The target is the Hus5 protein, with this sequence: MEFTEDYPSKPPKCKFAQVHGKPLFHPNVYPSGTVCLSILNEDEDWKPAITIRQILLGIQDLLDNPNAASPAQEEPYRLFSTDKTEYLRRVKKQVSEVAGGAQTG

The starting design is a minibinder with this sequence: SIKEEVRREAEEKYEKSREKFNKALEEVEKIGGKDKKKLSKALDEALNLLIVMLYYRTVLKELQ

The predicted pose of the binder on its target:
Amino acid sequence: MEFTEDYPSKPPKCKFAQVHGKPLFHPNVYPSGTVCLSILNEDEDWKPAITIRQILLGIQDLLDNPNAASPAQEEPYRLFSTDKTEYLRRVKKQVSEVAGGAQTG
Amino acid sequence: SIKEEVRREAEEKYEKSREKFNKALEEVEKIGGKDKKKLSKALDEALNLLIVMLYYRTVLKELQ
Repeated sequence: MEFTEDYPSKPPKCKFAQVHGKPLFHPNVYPSGTVCLSILNEDEDWKPAITIRQILLGIQDLLDNPNAASPAQEEPYRLFSTDKTEYLRRVKKQVSEVAGGAQTG
Repeated sequence: SIKEEVRREAEEKYEKSREKFNKALEEVEKIGGKDKKKLSKALDEALNLLIVMLYYRTVLKELQ
């Protein structure tokens, strides 16, 4: 999560770190790793009073409940919509890489 | 039943990761804007824990 000089007037840029050059596998995360969430968008619901806790809880909810109205990565969105079993397999594989620490191999 | 054992283990791991996430939140709030490098590290930890929680939450949803 990156705090710019314009924070809190503008939202922080929330990016998931890439693992092995791959963005986080999620329908609402852009290929850059940037989280697509309305409270993180200055043109939508961002307010300077929003706390980091509220941001993290908002991201938690987004991860648990993908937003079909805001697809940011086509492949995760497609799998979430059409092949839930493969979607979950990809999520589990990704978590193993993250939870196992910062392995580069 | 095997499914009940998997669910119980996933619940325990979910709760453990949730507790770690709550501690990471407390650390983020304690740091505030004092040290951007320390804050960034604490935020990365919190985000990683959200991913772990997503895994176990997803497993639990499938085993309902």

All structures and effects described here come from computation, and none was measured by experiment.

The first design carries the swap L43A, and its predicted outcome is a more stable complex. In the binder's second helix, Leu43 rests against the target's Met1, Phe3 and Leu56, whereas alanine reaches only Met1. In exchange, the binder's Lys36 and Ser40 meet target Phe3, and Lys36 hydrogen bonds to the backbone of target Thr4. The smaller side chain may let this end of the helix settle against the target's N-terminal loop. This design becomes the current lead.

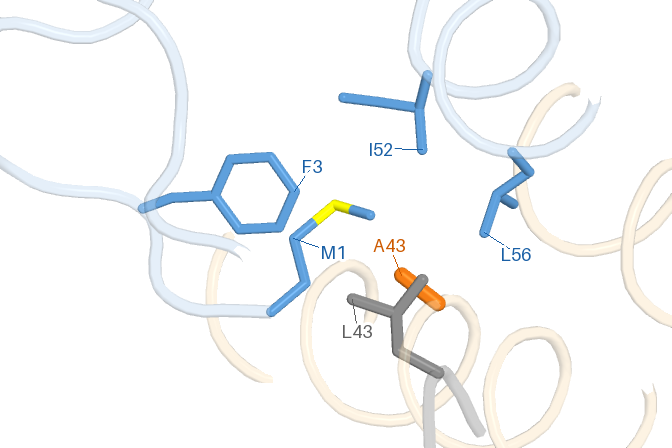
L43A beside target Met1, Phe3, Ile52 and Leu56, with the old side chain gray, the new one orange and the target's residues blue. Here and below, any dashes link polar atoms that lie close in one sampled model; some don't hold up in repeat predictions, and the text doesn't count them.

As a result of A46G, predicted affinity is neither gained nor lost. Ala46, in the second helix, sets its methyl group against target Leu56, which glycine hardly reaches. That small contact appears dispensable, but removing it brings no benefit, so the current lead keeps alanine.

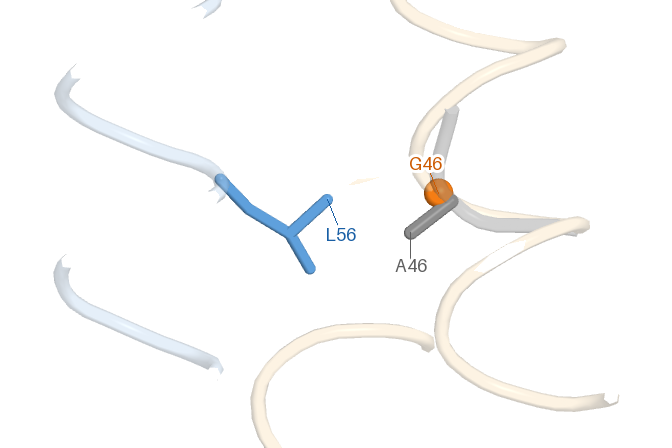
A46G beside target Leu56.

For the variant with L39Y, S40Y and R57V, the interface is predicted to bind worse. Along the second helix, Tyr39 keeps target Ile52 but loses Phe3, and Tyr40 gives up serine's hydrogen bond to the backbone of target Met1. Val57 still touches target Asp64 but cannot form arginine's salt bridge. The binder's Lys36 also lets go of the N-terminal loop. New contacts from binder Tyr55 and Lys61 apparently fail to compensate, though no single swap can be blamed. All three are dropped.

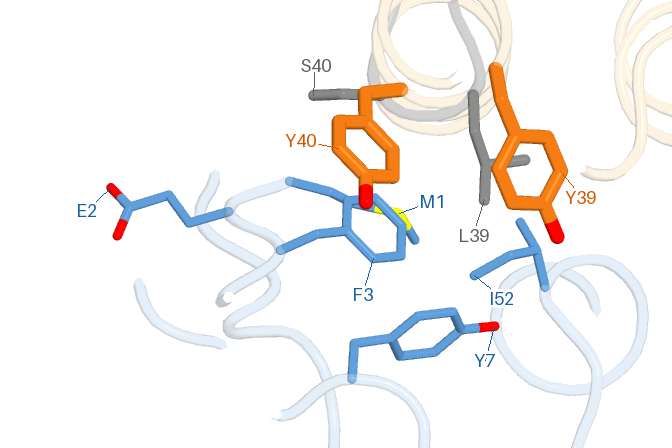
S40Y and L39Y near target Met1, Glu2, Phe3, Tyr7 and Ile52.

Under L25M, V28A and E62A, modelled binding is essentially unaffected. In the first helix, Met25 adds target Leu57 to the contacts with Arg53 and Leu56, while Ala28 largely withdraws from target Ile52. In the second, Ala62 gives up glutamate's salt bridge to target Lys92. Gains and losses may cancel, or each may matter little. The current lead stands.

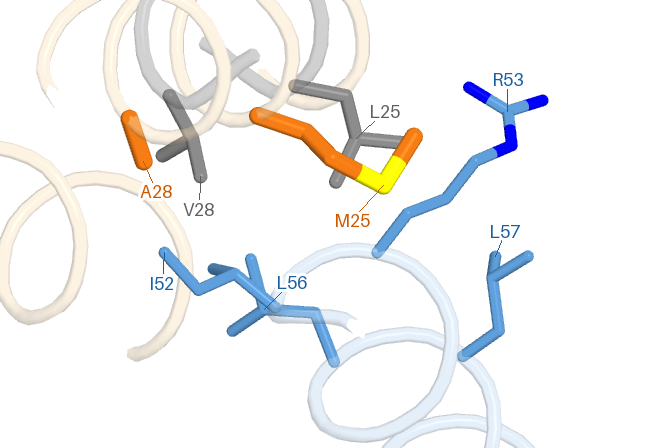
L25M and V28A with target Ile52, Arg53, Leu56 and Leu57.

E12R likely leaves complex formation unaffected. Neither glutamate nor arginine at this first-helix position makes a lasting contact with the target, so the reversed charge has no evident partner to attract or repel. The swap is not kept.

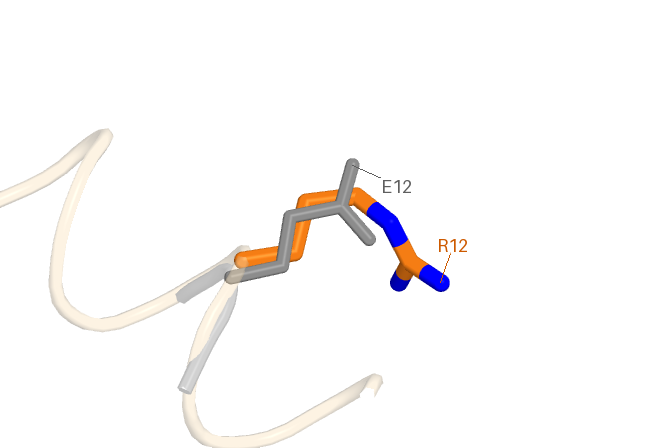
E12R, with no target residue close enough to be drawn.

The variant with G33D, K36R and I51L, set against the current lead, is predicted to be an equivalent binder. Asp33, in the loop between the binder's helices, stays clear of the target, as glycine does. Arg36 keeps the hydrogen bond to target Thr4 and exchanges Phe3 for Tyr7, bonding to that residue's backbone too. Leu51 holds target Phe16 and Leu24 but loses Val95. The contacts seem rearranged without net benefit, and the current lead is retained.

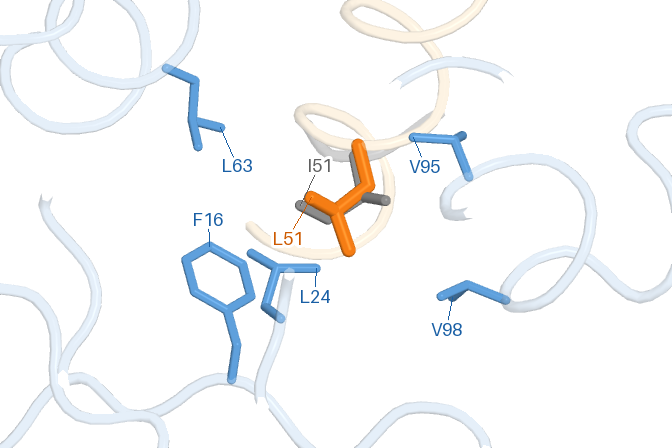
I51L among target Phe16, Leu24, Leu63, Val95 and Val98.

The computed outcome of E29R with Y55N is a destabilized complex. Glu29, in the first helix, forms a salt bridge with target Arg53; arginine loses it and brings a like charge into the neighborhood. In the second helix, Asn55 still meets target Lys92 and Val95 but loses Ser96, and it offers much less nonpolar surface than tyrosine's ring. Either change could account for the decline, and both are discarded.

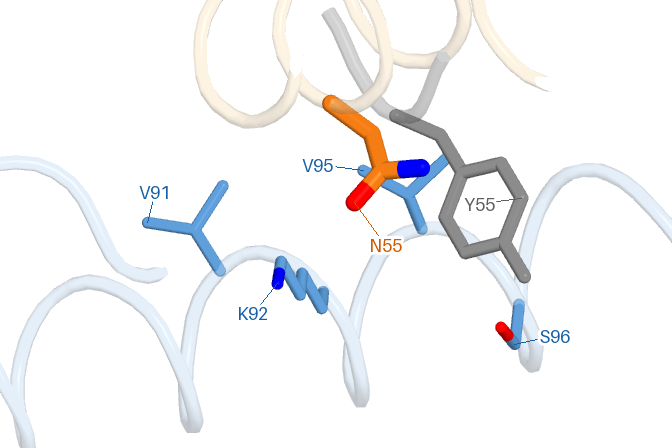
Y55N with target Val91, Lys92, Val95 and Ser96.

As a result of A43M, L54A and Y55F, expected affinity stays about where it was. Met43 reaches past target Met1 to Phe3, Ile52 and Leu56, but binder Ser40 loses Phe3 and the first helix loses some packing. Ala54 keeps target Leu63 and releases Val91, which Phe55 picks up while leaving Ser96. A long side chain can thus fit at position 43 in this combination, yet refilling the space earns nothing overall. The current lead is unchanged.

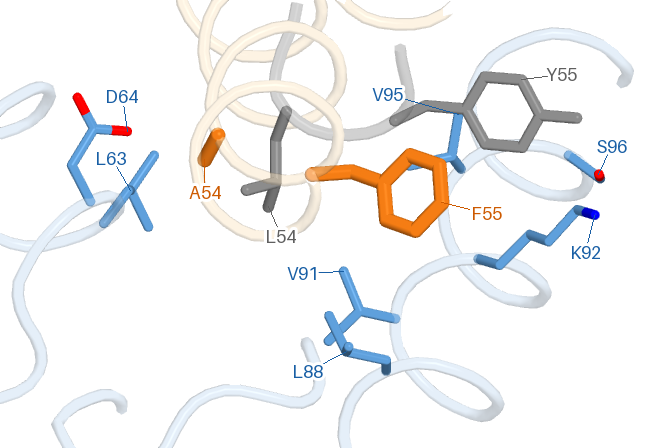
Y55F and L54A with target Leu63, Asp64, Leu88, Val91, Lys92, Val95 and Ser96.

For the variant with E29D and L47M, the modelled interface binds better. Asp29 preserves the salt bridge to target Arg53 with a shorter side chain. Met47, midway along the second helix, keeps target Met1 and Phe16 and trades Leu56 and Ile59 for Cys14, while binder Leu25 gains target Leu57. Flexible, unbranched methionine may suit this hydrophobic patch better than leucine, although the swaps are not tested separately. Both enter the current lead.

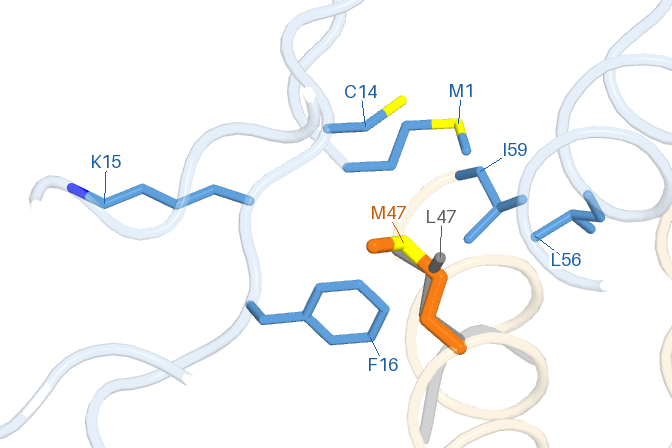
L47M among target Met1, Cys14, Lys15, Phe16, Leu56 and Ile59.

Under T58A, predicted binding is about the same. Thr58, late in the second helix, lies against target Leu88, Val91 and Lys92, and alanine retains only Val91. The binder's Lys61 comes into contact with Leu88, perhaps covering part of the loss. Threonine stays.

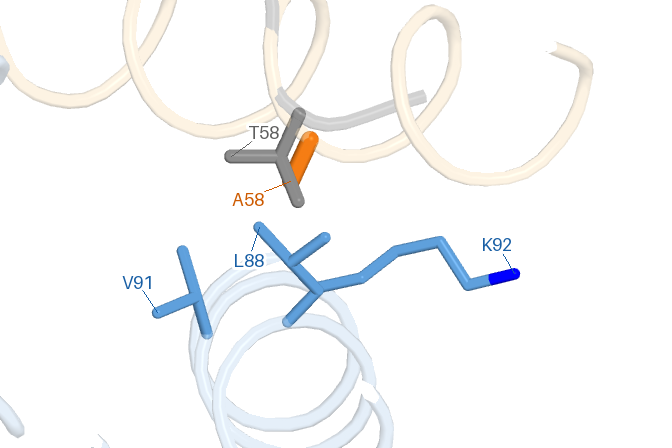
T58A beside target Leu88, Val91 and Lys92.

M47P with L54K likely disfavors complex formation, and by a large margin. Pro47 keeps target Phe16 but loses Met1 and Cys14, and proline lacks the amide hydrogen needed in the middle of a helix. Lys54 gains a salt bridge to target Asp64 and a hydrogen bond to the backbone of Leu63, but it leaves Val91 and places a charge where leucine meets nonpolar surface. A distorted helix, a partly buried charge or both may outweigh the new polar bonds. Neither swap is kept.

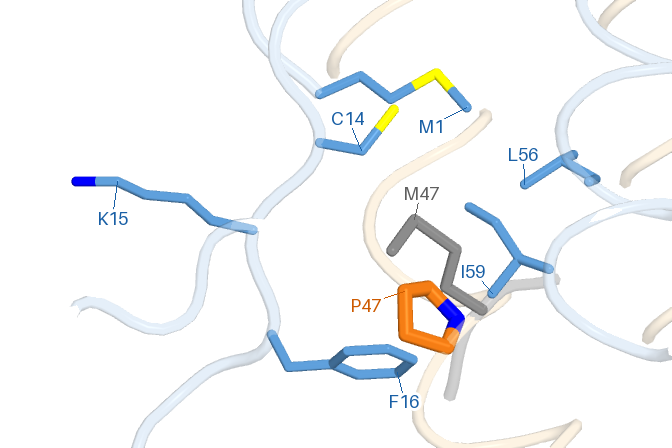
M47P with target Met1, Cys14, Lys15, Phe16, Leu56 and Ile59.

The V52I variant is computed to bind about as well as the current lead. Neither side chain at this second-helix position holds a consistent contact with the target here, so the extra carbon seems to have nothing to grip. Valine remains.

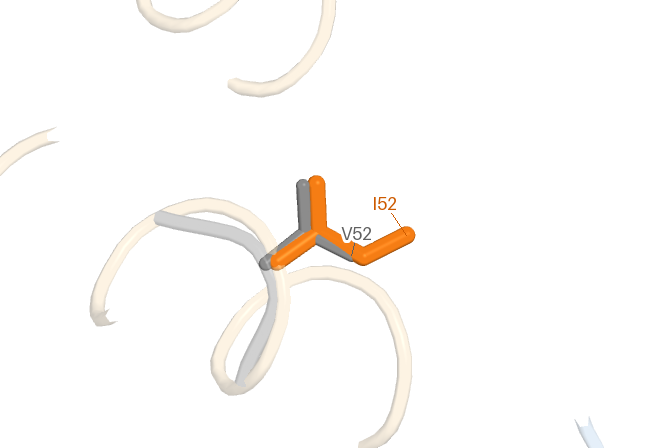
V52I, with no target residue near enough to be shown.

The predicted outcome of D29L with D44M is a less stable complex. Leu29 only grazes target Arg53, with which aspartate forms a salt bridge. Met44, in the second helix, loses the hydrogen bond to the backbone of target Met1 and merely brushes Met1 and Lys15. The binder's Leu25 and Ser40 also lose packing. Hydrophobic side chains seem a poor exchange for polar bonds when they find little to lie against, and the current lead keeps both aspartates.

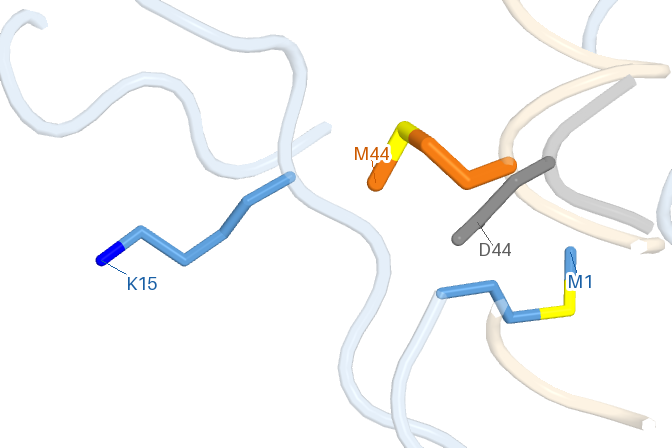
D44M near target Met1 and Lys15.

As a result of G33M, I51L and E62L, predicted affinity is gained. Met33 reaches from the binder's loop to target Phe3 and Tyr7, aromatic partners that glycine leaves untouched. Leu51 keeps target Phe16 and exchanges Val95 for Leu24 and Val98. Leu62 gives up the salt bridge to target Lys92 but lies against Leu88, Arg89 and Lys92, the latter two offering long aliphatic stems. Binder Leu39 loses target Ile52. I51L brought no gain in its earlier combination, which hints at the added packing from Met33 and Leu62 without proving it. All three swaps join the current lead.

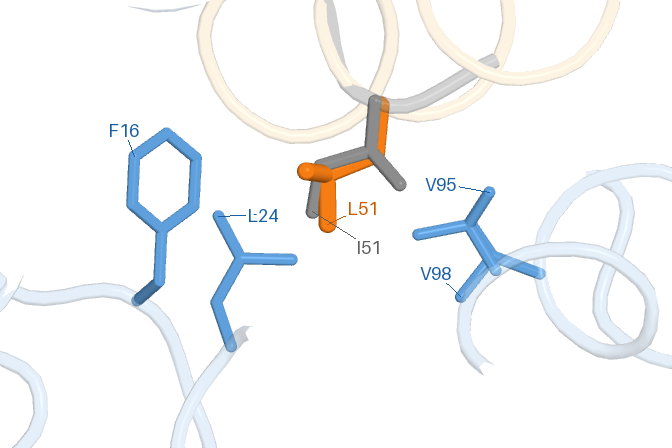
I51L among target Phe16, Leu24, Val95 and Val98.

For the variant with E26D, V59K and K61I, the interface is expected to bind better. In the first helix, Glu26 scarcely touches target Arg53, whereas Asp26 forms a salt bridge with it alongside binder Asp29. Near the end of the second helix, Lys59 rests on target Lys92 as valine does, and Ile61 has less contact with target Leu88 than lysine has. The new salt bridge is the most visible explanation, though it is not isolated. This design becomes the current lead.

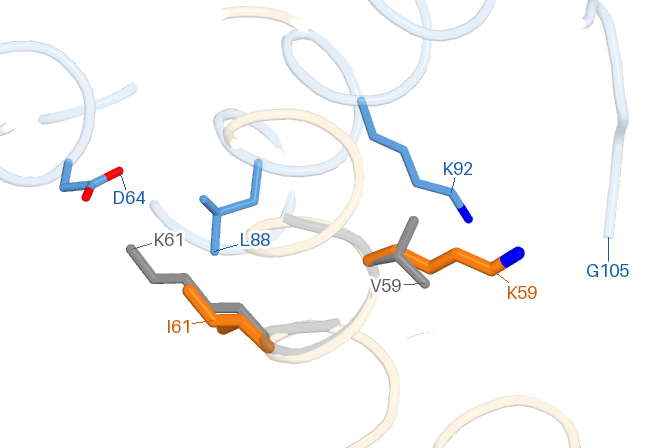
V59K and K61I near target Asp64, Leu88, Lys92 and Gly105.

Under F21H, Y55Q and R57M, modelled binding is far worse. His21, in the first helix, loses phenylalanine's contact with target Leu56 and only skims Gln60. Tyr55 spans target Lys92, Val95, Ser96 and Ala99, of which glutamine keeps just Val95. Met57 abandons target Asp64, and the binder's Val52 and Tyr56 lose target Ala99. Giving up aromatic packing and a salt bridge together plausibly explains so large a drop. The swaps are rejected.

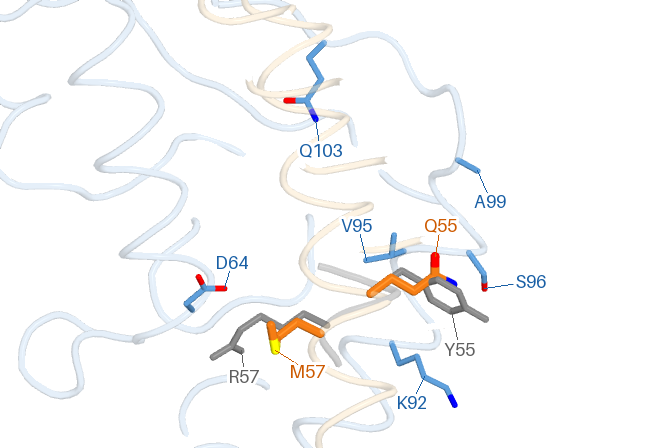
Y55Q and R57M with target Asp64, Lys92, Val95, Ser96, Ala99 and Gln103.

D26G, R57Q and I61F together likely disfavor complex formation strongly. Gly26 loses the salt bridge to target Arg53, neutral Gln57 loses the one to target Asp64, and Phe61 finds no stable partner. The binder's contacts with target Ala99 again disappear. The lost charge pairs are the probable cause, and glycine may also loosen the first helix. The current lead stands.

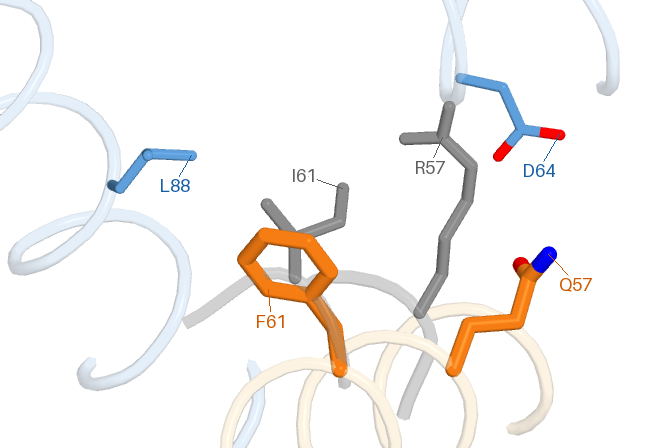
R57Q and I61F near target Asp64 and Leu88.

The M53L variant, set against the current lead, is a predicted equal. Both side chains at this second-helix position just skim target Gln60, so their shape seems to matter little. Binder Leu50 loses target Leu63 without evident cost, and methionine is retained.

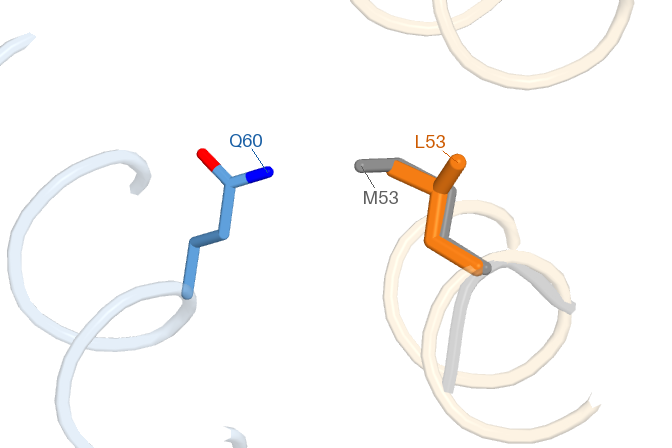
M53L beside target Gln60.

The best design overall carries E26D, E29D, G33M, L43A, L47M, I51L, V59K, K61I and E62L. It is predicted to bind far better than the starting design, with a confidently modelled interface.

Its sequence is: SIKEEVRREAEEKYEKSREKFNKALDEVDKIGMKDKKKLSKAADEAMNLLLVMLYYRTKLILLQ

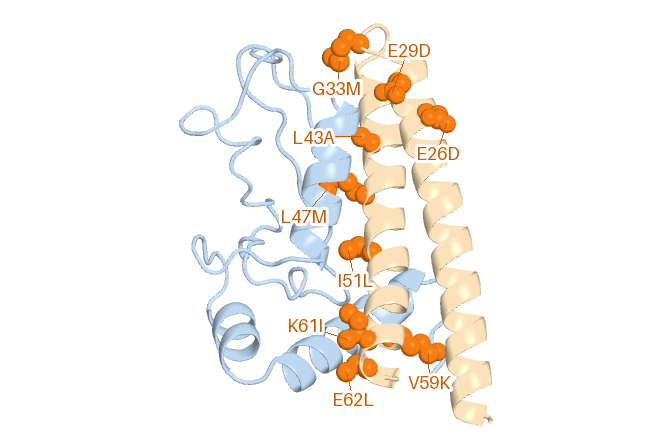
The whole final complex, with the target pale blue, the binder pale orange and the side chains that differ from the start as orange spheres.

Against Hus5, the predictions favor a long hydrophobic face. The binder's Phe21 and Leu25 cover target Leu56, Met47 and Leu51 gather around target Phe16, and Leu50 and Leu54 meet target Leu63. An aromatic ring at binder position 55 lies along target Lys92 and Val95, while Met33 and Leu62 extend the packing to target Phe3 and Tyr7 at one end and Leu88 at the other. Alanine at binder position 43 is preferred to leucine, the only gain traced to a single swap.

Around that face, the predictions favor matched polar groups: aspartates at binder positions 26 and 29 for target Arg53, arginine at 57 for target Asp64, and Ser40 and Asp44 for the backbone of target Met1. Every design that removes one of these bonds fares worse, though always with other swaps present. The salt bridge to target Lys92, by contrast, appears expendable. The combinations to avoid are those that strip the favored polar bonds, replace the rings at binder positions 21 and 55 with polar side chains, or put proline and a charge into the hydrophobic stretch of the second helix.